# Antibody design against single-stranded DNA-binding protein from Salinibacter ruber

Target (residues cited without a prefix): MPNRSINRNTFIGNLGDTPELTRVSENSVVCNFPLALDDSYEKNGETVEQTVWVEIEAWGKLGEICEQYLDRGSQVYIEGKLVSSTWEDEHGQTRKDLSVRAQEVQFLDSPGDAGGDGAMRQSDPAPEPTSQASGGQDDTFEPDDDLPF

Starting Fv (heavy chain H: and light chain L:, each numbered sequentially): VH: QVQLVQSGGEVKKPGASVKVSCKASGYTFRNYAISWVRQAPGQGLEWMGWIIPIRGKTKYAQKVQGRVSMTIDTHTSTANMELRSLRSDDTAVYYCAKESFTLTVDADYLGLDVWGQGTTVTVSS VL: DVVMTQSPLSLPVTLGQPASISCRSSQSLDHSVRGNGLSWFQQRPGQSPRRLIYKISSRASGVPDRFSGSGSGTDFTLKISRVEAEDVGVYYCMQNVQYPYTFGGGTKVEIK

Here is the predicted structure of the unmutated complex.
């Protein structure tokens, strides 16, 4: 019998940036966005702020709808599978990216936005990619737990 | 129950503006575009554009671009369409309609699933 | 713009008999991210349009199974297998594959 794996991932989180739609071919598009997952906890009576960042990819019509409807700070439910890609950079080093390929999306945005017509406010901004750590960062690239609030 | 309820009919002179409102209920208003479609007397249907409430993003048909503005009031779940510099050939019934779609790997656009009752705009001197 | 041409413009039918309405697009509706973006609407006298069919052949909720849609490319058909009195009205096809969305000119169905 072939070996089987379980690769099912579910998240609720907020977009860290505007979704980006990329045309891959004449009839194929992909939408990419970072998703912030709150992983804060209590330690010694104090809140330790922690965020897990997940790259989401949504293909085809799903991706187009996501790009049209979502923005920085939008809250979504994502169900999908973890996927990886490997490439060599301009220095010949092997690089690996992990992302979640969305299989289902639900828009969960809170009602009651203030700011009038068409305005969006982002109370949970994503860190910019250039600010992965605050001080002391070594050359080991870790996408998690290195961002203060 | 999904409903779109529109503002009442209006009579306008050429060169004036009109604002038609469309109040939504029975679904998550922010999640679906509202399209505007008009129908001149005895004529077919003409798509004017849509607005996506969550982002305020708009797409206008080129024929009305420059004269139309679509806006959203999220507090009242209301979409508004303003048509400026009215001409006699803008006389029509104006409809709002909800776009629909699914959000799975089999995602698809499902068309304009619910329509408002229509708003008659008459442009005459 | 994609021009949608319907035929016939007027369709008198006998109760209980089948009816068929044609819709032809000026461009193929294939090769779009939006593929299957062909819908059919019914507009009864004095009423707003009602969605009957979306994605070429999928019936909307609450639409009787006597309505069916078919087609591909540039040629699409709405069929009513057994016309009933409440089917009187104007029928429109619509494409939302390309902007602007465009409708056919309408087919008036009436009981003869």
């Amino acid at each position: 019998m072939p070996n089987r794996s379980i690769n099912r991932n579910t998240f609720i989180g907020n977009l860290g940036d505007t979704p980006e739609l990329t045309r891959v071919s004449e009839n194929s598009v992909v939408c990419n966005f970072p998703l912030a997952l709150d992983d804060s906890y209590e330690k010694n009576g104090e809140t330790v702020e922690q965020t897990v960042w997940v790259e989401i990819e949504a293909w085809g019509k799903l991706g187009e709808i996501c790009e049209q409807y979502l923005d920085r700070g939008s809250q979504v439910y994502i169900e999908g599978k973890l996927v990886s890609s490997t490439w060599e950079d301009e220095h010949g080093q092997t690089r690996k990216d992990l992302s979640v390929r969305a299989q289902e999306v639900q828009f969960l945005d809170s009602p009651g936005d203030a700011g009038g017509d068409g305005a969006m406010r982002q109370s949970d901004p994503a860190p910019e990619p250039t600010s992965q750590a605050s001080g002391g960062q070594d050359d080991t690239f870790e996408p998690d737990d290195d961002l203060p609030f | 129950q999904v409903q779109l309820v529109q503002s009442g009919g209006e009579v306008k002179k050429p060169g004036a503006s009109v604002k038609v409102s469309c109040k939504a209920s029975g679904y998550t208003f922010r999640n679906y575009a509202i399209s505007w479609v008009r129908q001149a007397p005895g004529q077919g249907l003409e798509w004017m554009g849509w607005i996506i409430p969550i982002r305020g993003k708009t797409k206008y048909a080129q024929k009305v671009q420059g004269r139309v503005s679509m806006t959203i009031d999220t507090h009242t779940s209301t979409a508004n369409m303003e048509l400026r510099s009215l001409r006699s050939d803008d006389t029509a019934v104006y409809y709002c309609a909800k776009e629909s779609f699914t959000l799975t790997v089999d995602a698809d656009y499902l068309g304009l699933d619910v329509w408002g009752q229509g708003t008659t705009v008459t442009v005459s001197s | 713009d994609v021009v949608m041409t319907q035929s016939p413009l007027s369709l008198p039918v006998t109760l209980g008999q089948p009816a068929s309405i044609s819709c032809r697009s000026s461009q193929s509706l294939d090769h779009s991210v939006r593929g299957n973006g062909l819908s059919w609407f019914q507009q009864r006298p004095g009423q707003s349009p009602r969605r009957l069919i979306y994605k070429i052949s999928s019936r909307a909720s609450g639409v009787p199974d006597r309505f069916s849609g078919s087609g591909s490319g540039t040629d699409f058909t709405l069929k009513i297998s057994r016309v009933e009195a409440e089917d009187v009205g104007v029928y429109y096809c619509m494409q939302n594959v390309q902007y602007p969305y465009t409708f056919g000119g309408g087919t008036k169905v009436e009981i003869k």

The structures and effects described here are predictions from a structural model, and none has been verified by measurement.

## CDR-H1 and the surrounding loops

The first design makes the substitution H:N31Y in CDR-H1, where the asparagine rests against the target's F107. The predicted effect is strongly negative, and the starting sequence is kept. The model cannot place the variant reliably. Although tyrosine might seem a natural partner for phenylalanine, the site probably has too little room for a second ring.

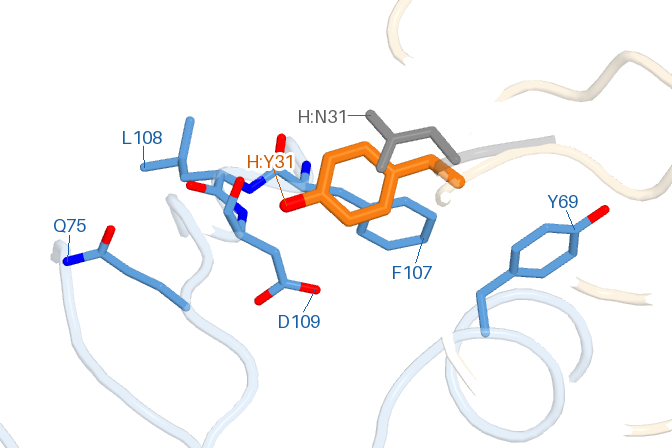
H:N31Y near Y69, F107 and D109, with the old side chain in gray, the new one in orange and target residues in blue. In every panel, a dashed line is a polar contact in that particular model; the text follows the consensus of the predictions, so the two can differ.

The next design combines H:Y32I, H:T104Y and L:Y99E. The original residues make only glancing contacts: H:Y32 with Y69, H:T104 in CDR-H3 with L62, Q103 and E104, and L:Y99 in CDR-L3 with Q68. It underperforms in silico and is dropped. With no dependable pose to inspect, the loss cannot be assigned to any one substitution.

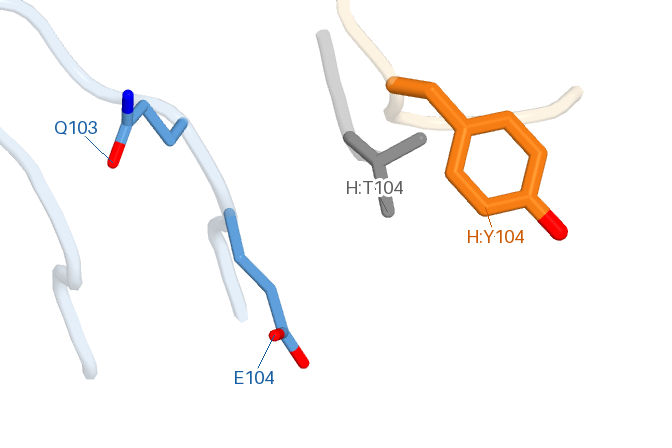
H:T104Y beside Q103 and E104.

H:T104Y is then paired with L:G35N, at a CDR-L1 glycine that just grazes K61. The score is essentially unchanged, so the starting sequence remains the best design so far. In a shifted pose, H:Y104 lies against E104, and L:N35 hydrogen-bonds to K61 through both backbone and side chain. These added contacts bring no net benefit. Since tyrosine is tolerated here, the previous loss may owe more to H:Y32I or L:Y99E.

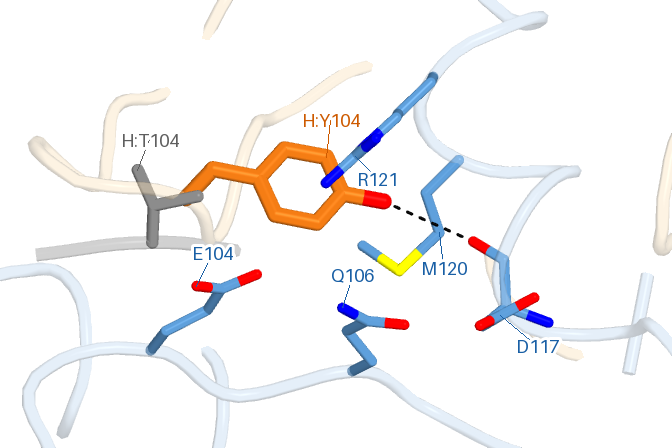
H:T104Y with E104, Q106 and R121.

## The edge around D71 and D109

H:R30Y and H:R55N replace an arginine in CDR-H1 that lies against D109 and one in CDR-H2 that lies against D71. The pair is expected to enhance affinity, and both are carried forward. H:Y30 settles on S110 and P111, while H:N55 hydrogen-bonds to D71 and to the backbone of Q68. Neither arginine formed a salt bridge, so a ring against proline and a short amide with defined partners plausibly suit this edge better. Their separate contributions are unknown.

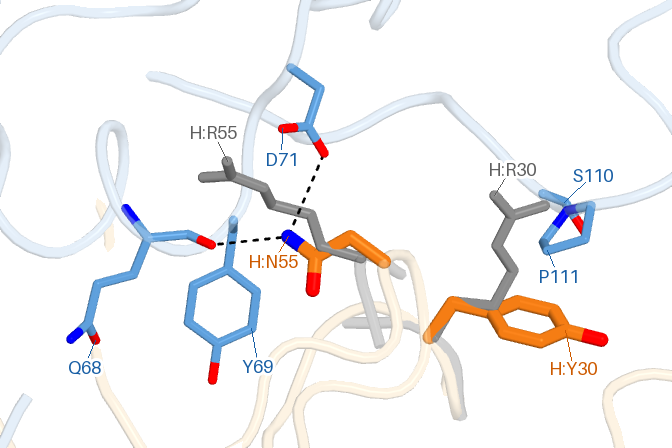
H:R30Y and H:R55N with Q68, D71, S110 and P111.

## CDR-H3 and the light chain

The following design introduces H:T104L, L:S32R and L:Y99F. H:T104 skims L62, Q103 and E104, L:S32 skims N27, and L:Y99 lightly meets Q68. It is far inferior by the score and is set aside. No trustworthy complex emerges. Removing the hydroxyl of L:Y99 could cost a polar interaction with Q68, but the other substitutions may matter as much.

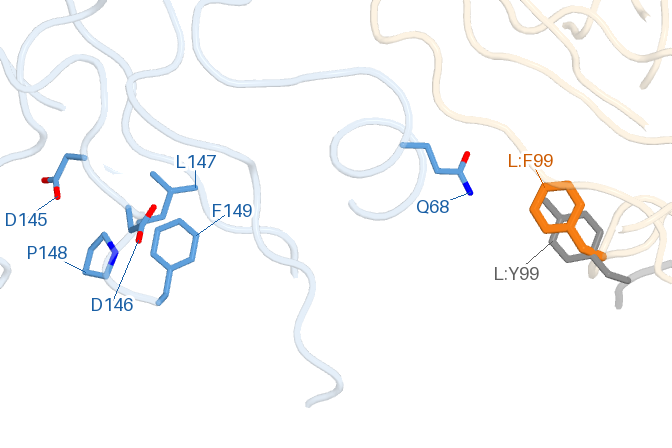
L:Y99F with Q68 and target residues D145 to F149.

H:E99W alters a CDR-H3 residue with no consistent target contact, and the accompanying L:R34V removes a salt bridge to E64. The combination is computed to be highly unfavorable and is not kept. Its position on the target becomes uncertain. A bulky tryptophan at the base of CDR-H3 might distort the loop, and valine cannot pair with E64, but the design does not separate these explanations.

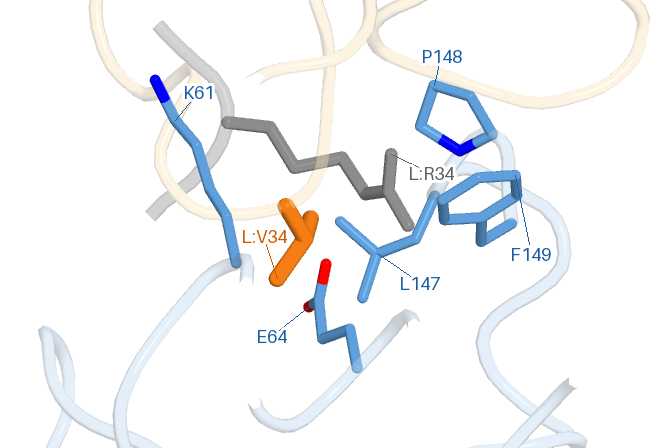
L:R34V with K61, E64 and target residues L147 to F149.

L:G35Y is tested alone, at a glycine whose backbone hydrogen-bonds to K61 in the best design so far. The predicted effect is neutral, and glycine stays. The pose moves, leaving the tyrosine without a lasting target contact. Together with the earlier asparagine variant, this suggests that the position accepts larger residues but gains little from them.

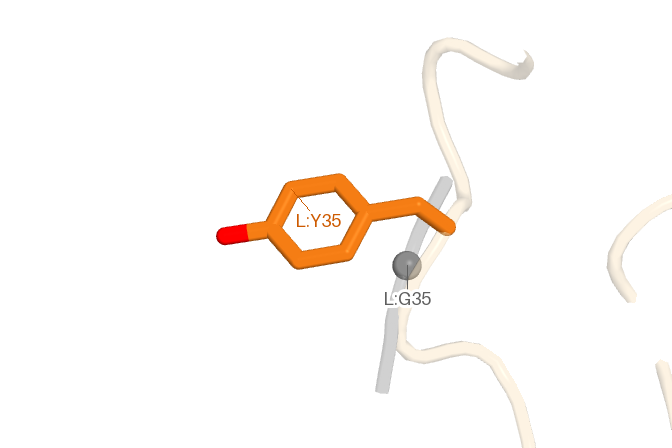
L:G35Y, with no target residue close enough to be drawn.

## The helix from K61 to Y69 and its surroundings

H:Y32R replaces the CDR-H1 tyrosine that brushes Y69. This design is superior by the score and becomes the best design so far. The arginine also only brushes Y69, but the pose adjusts and H:D108 gains close contact with K61. The local contacts do not explain the improvement. An indirect effect on loop placement is possible, as is a general attraction to this acidic target.

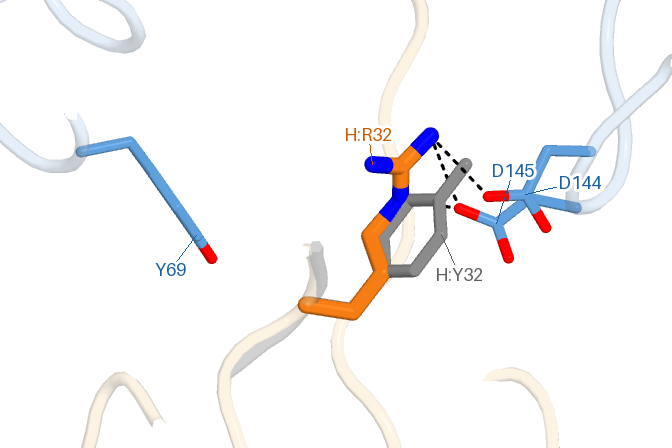
H:Y32R with Y69, D144 and D145.

Next come H:K98S, H:V105T and H:D108Q, all in CDR-H3. H:K98 has no regular target partner, H:V105 shares a backbone hydrogen bond with Q103, and H:D108 lies against K61 in a salt bridge. The set is expected to reduce affinity sharply and is discarded.

H:T105 keeps the backbone bond and leans on Q103, but H:Q108 only grazes K61 and I65. As the pose shifts, H:N31 leaves F107, and the hydrogen bonds from H:Y109 to E64 and from L:G35 to K61 disappear. A new backbone bond between L:V33 and K61 does not compensate. Losing the charge pair is a likely contributor, although H:K98S could also unsettle the loop's base.

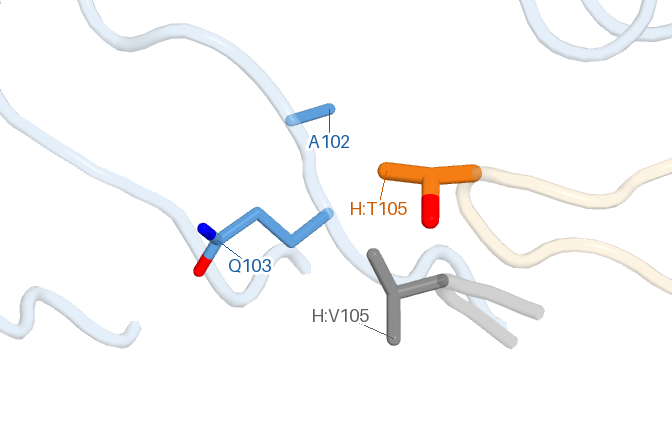
H:V105T beside A102 and Q103.

H:N55Y exchanges the CDR-H2 asparagine that hydrogen-bonds to the backbone of Q68. The result is computed to be unfavorable, so asparagine is retained. Tyrosine reaches L70 and D71 and hydrogen-bonds to S74 and D109, but the pose changes, the Q68 backbone bond is gone, and L:Y99 loses its own hydrogen bond to Q68. Holding Q68 appears more valuable than reaching new partners, which would favor the short amide over both tyrosine and arginine.

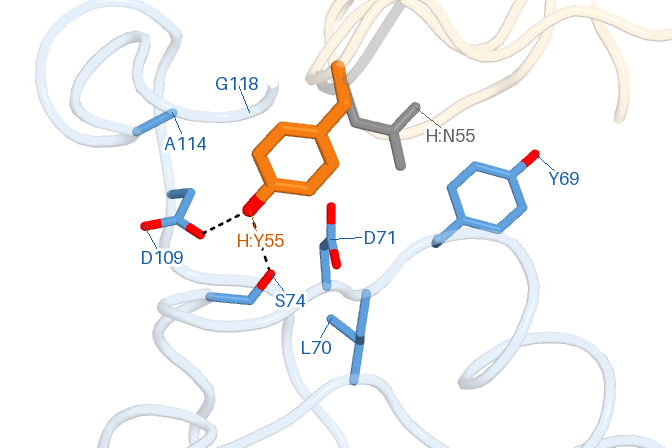
H:N55Y with L70, D71, S74 and D109.

## The surface around F107

Aspartate is introduced by H:N31D, at the residue resting on F107, and by H:E99D, at one with no stable target contact. This design badly underperforms in silico and is abandoned. The model finds no convincing binding arrangement. A charge beside the hydrophobic F107 may be costly, and shortening H:E99 may disturb the support of CDR-H3. Either or both could be responsible.

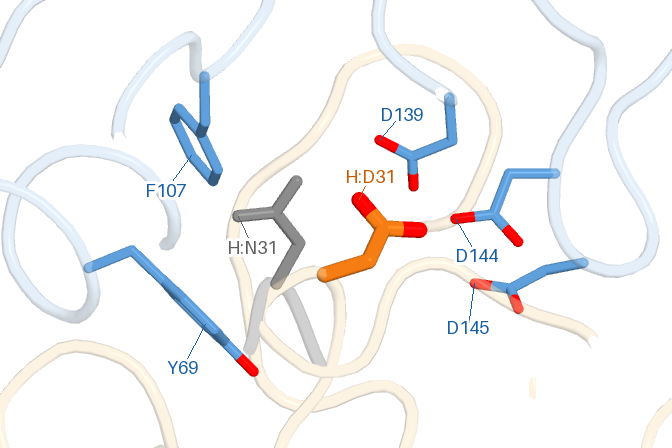
H:N31D with Y69, F107 and nearby target aspartates.

H:F101A removes the CDR-H3 ring that nestles among I65, Y69 and F107. Predicted affinity falls steeply, and phenylalanine stays. The variant has no well-defined pose. Because the substitution is made alone, it is good evidence that this side chain is an anchor: alanine presumably leaves empty the hydrophobic space between the target's helix and strand.

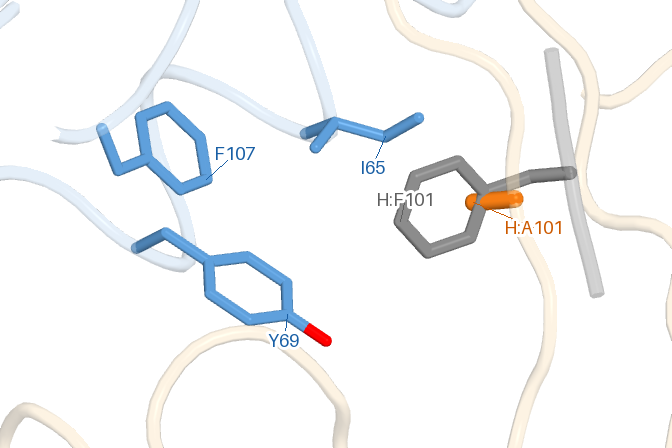
H:F101A with I65, Y69 and F107.

## The Q103 strand and the N27 loop

Another design brings together H:Y27D, H:V105T and L:S32R. H:Y27 makes no persistent target contact, H:V105 bonds to the Q103 backbone, and L:S32 now sits against N27. It is inferior by the score and goes no further. The pose shifts, yet H:T105 keeps the backbone bond and touches Q103, and L:R32 still meets N27. These contacts offer no clear explanation. H:Y27 may help shape CDR-H1, a role aspartate would fill poorly.

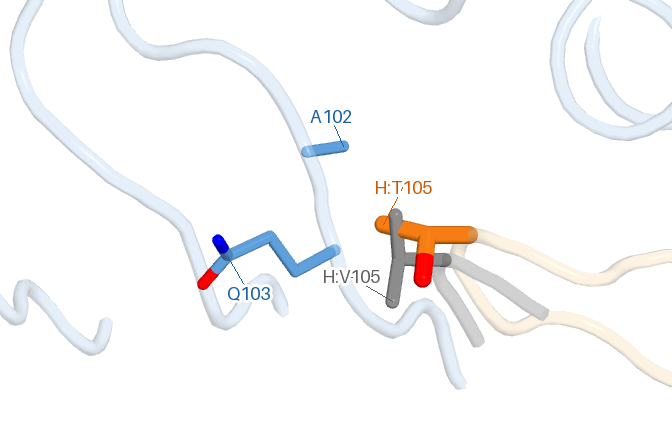
H:V105T next to A102 and Q103.

H:V105E changes the same backbone partner of Q103, alongside L:D30L and L:H31D at CDR-L1 positions that do not steadily engage the target. The predicted effect is positive, and all three substitutions join the best design so far.

H:E105 preserves the backbone bond and lies along Q103. L:L30 just reaches N27, while L:D31 sits near the like-charged E26, which would ordinarily be a drawback. In the adjusted pose, the L:S32 backbone hydrogen-bonds to N27 and L:V33 gains contact with G60. Better seating of CDR-L1 may account for the gain, but no single substitution can be credited.

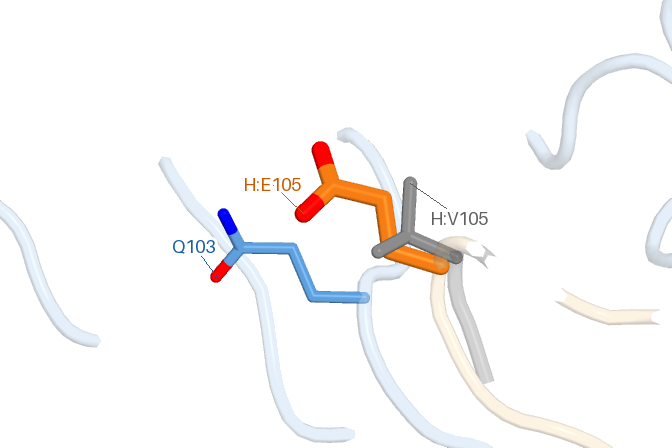
H:V105E beside Q103.

L:S32G and L:R34D alter the residues that provide the backbone hydrogen bond to N27 and the salt bridge to E64. The design performs about equally in silico, and neither substitution is adopted. After a shift in pose, L:G32 only skirts E26 and N27, and L:D34 faces E64 with the same charge. The contacts do not explain this tolerance. The salt bridge appears dispensable here, which casts more suspicion on H:E99W in the earlier design containing L:R34V.

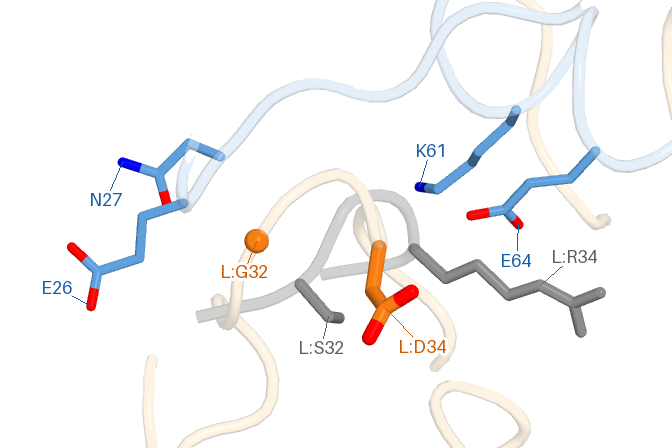
L:S32G and L:R34D with E26, N27, K61 and E64.

## The heavy chain around Y69

In CDR-H2, H:I52W replaces a residue lying against Q68 and Y69, and H:I54L replaces one against D109 and S110. The pair is computed to be very unfavorable, and both isoleucines are kept.

H:W52 contacts Y69 and F107, and H:L54 extends its contacts to P111. The altered pose also brings H:W50 onto Y69 and H:R32 onto L147. However, the hydrogen bonds from the H:A33 backbone to Y69 and from H:N55 to the Q68 backbone are lost. The larger tryptophan may push the loops out of register, though the leucine's share is unknown.

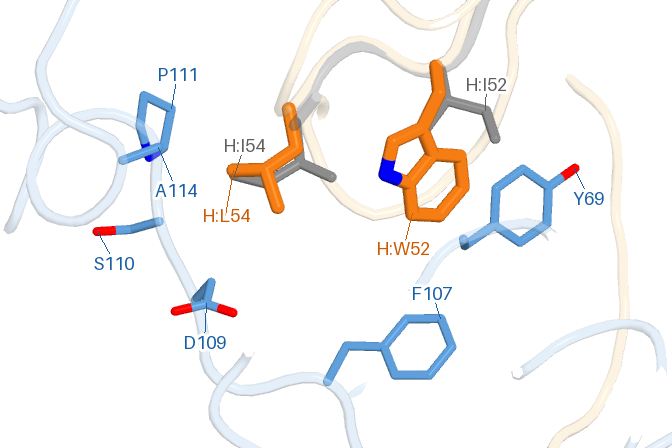
H:I52W and H:I54L with Y69, F107, D109, S110 and P111.

H:N31I places a hydrophobic side chain where asparagine meets F107. It is expected to reduce affinity and is not adopted. Isoleucine still contacts F107, but the pose moves. Considering the tyrosine and aspartate variants as well, this site seems to prefer a compact, neutral, polar residue.

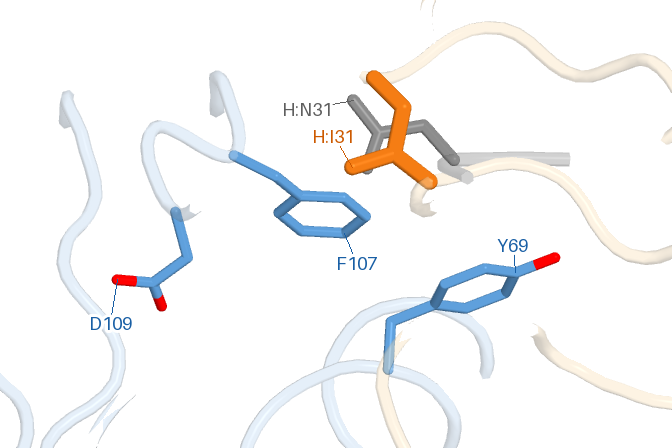
H:N31I with Y69, F107 and D109.

## What the predictions favor

The best design overall carries H:R30Y, H:Y32R, H:R55N, H:V105E, L:D30L and L:H31D. It is far superior to the starting sequence by the score, and its interface is modelled with moderate confidence.

Final sequence: VH: QVQLVQSGGEVKKPGASVKVSCKASGYTFYNRAISWVRQAPGQGLEWMGWIIPINGKTKYAQKVQGRVSMTIDTHTSTANMELRSLRSDDTAVYYCAKESFTLTEDADYLGLDVWGQGTTVTVSS VL: DVVMTQSPLSLPVTLGQPASISCRSSQSLLDSVRGNGLSWFQQRPGQSPRRLIYKISSRASGVPDRFSGSGSGTDFTLKISRVEAEDVGVYYCMQNVQYPYTFGGGTKVEIK

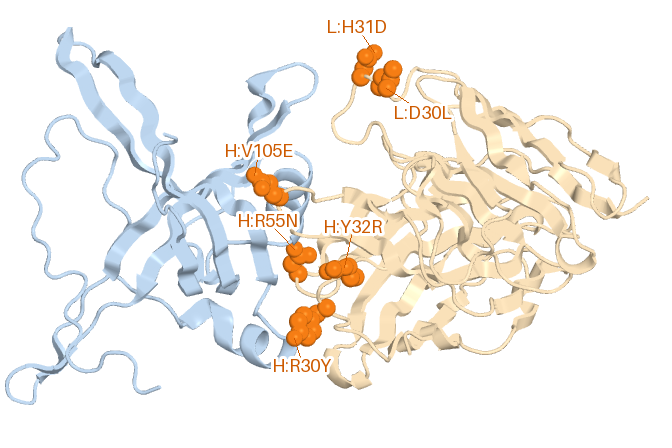
The final complex, with the target in pale blue, the binder in pale orange and side chains that differ from the start as orange spheres.

The predictions favor a hydrophobic center on L62, I65, Y69, V105 and F107. H:F101 supplies a large ring and is the best-supported anchor. Beside it, H:L103 provides an aliphatic side chain, though it is never varied. The backbones of H:L103 and H:E105 pair with the target strand at V105 and Q103.

Along the helix, the model favors an acidic H:D108 opposite K61 and hydrogen bonds from H:Y109 to E64, H:A33 to Y69, and H:N55, H:K57 and L:Y99 to Q68. A short amide suits H:55, and asparagine is preferred at H:31. Arginine is favored at H:32, for reasons that remain unclear.

At the edges, the favored design has an aromatic H:Y30 against D109 to P111, isoleucines at H:52 and H:54, and L:V33 against V29, G60, K61 and E64. L:34 and L:35 appear more permissive.

The predictions argue against shrinking H:F101, adding bulk at H:31 or H:55, and trading the hydrogen bonds at Q68 and Y69 for more contact elsewhere. They also suggest caution with H:Y27, H:K98 and H:E99: these have no steady target contact, yet every design that changes one, always alongside other substitutions, is computed to be worse.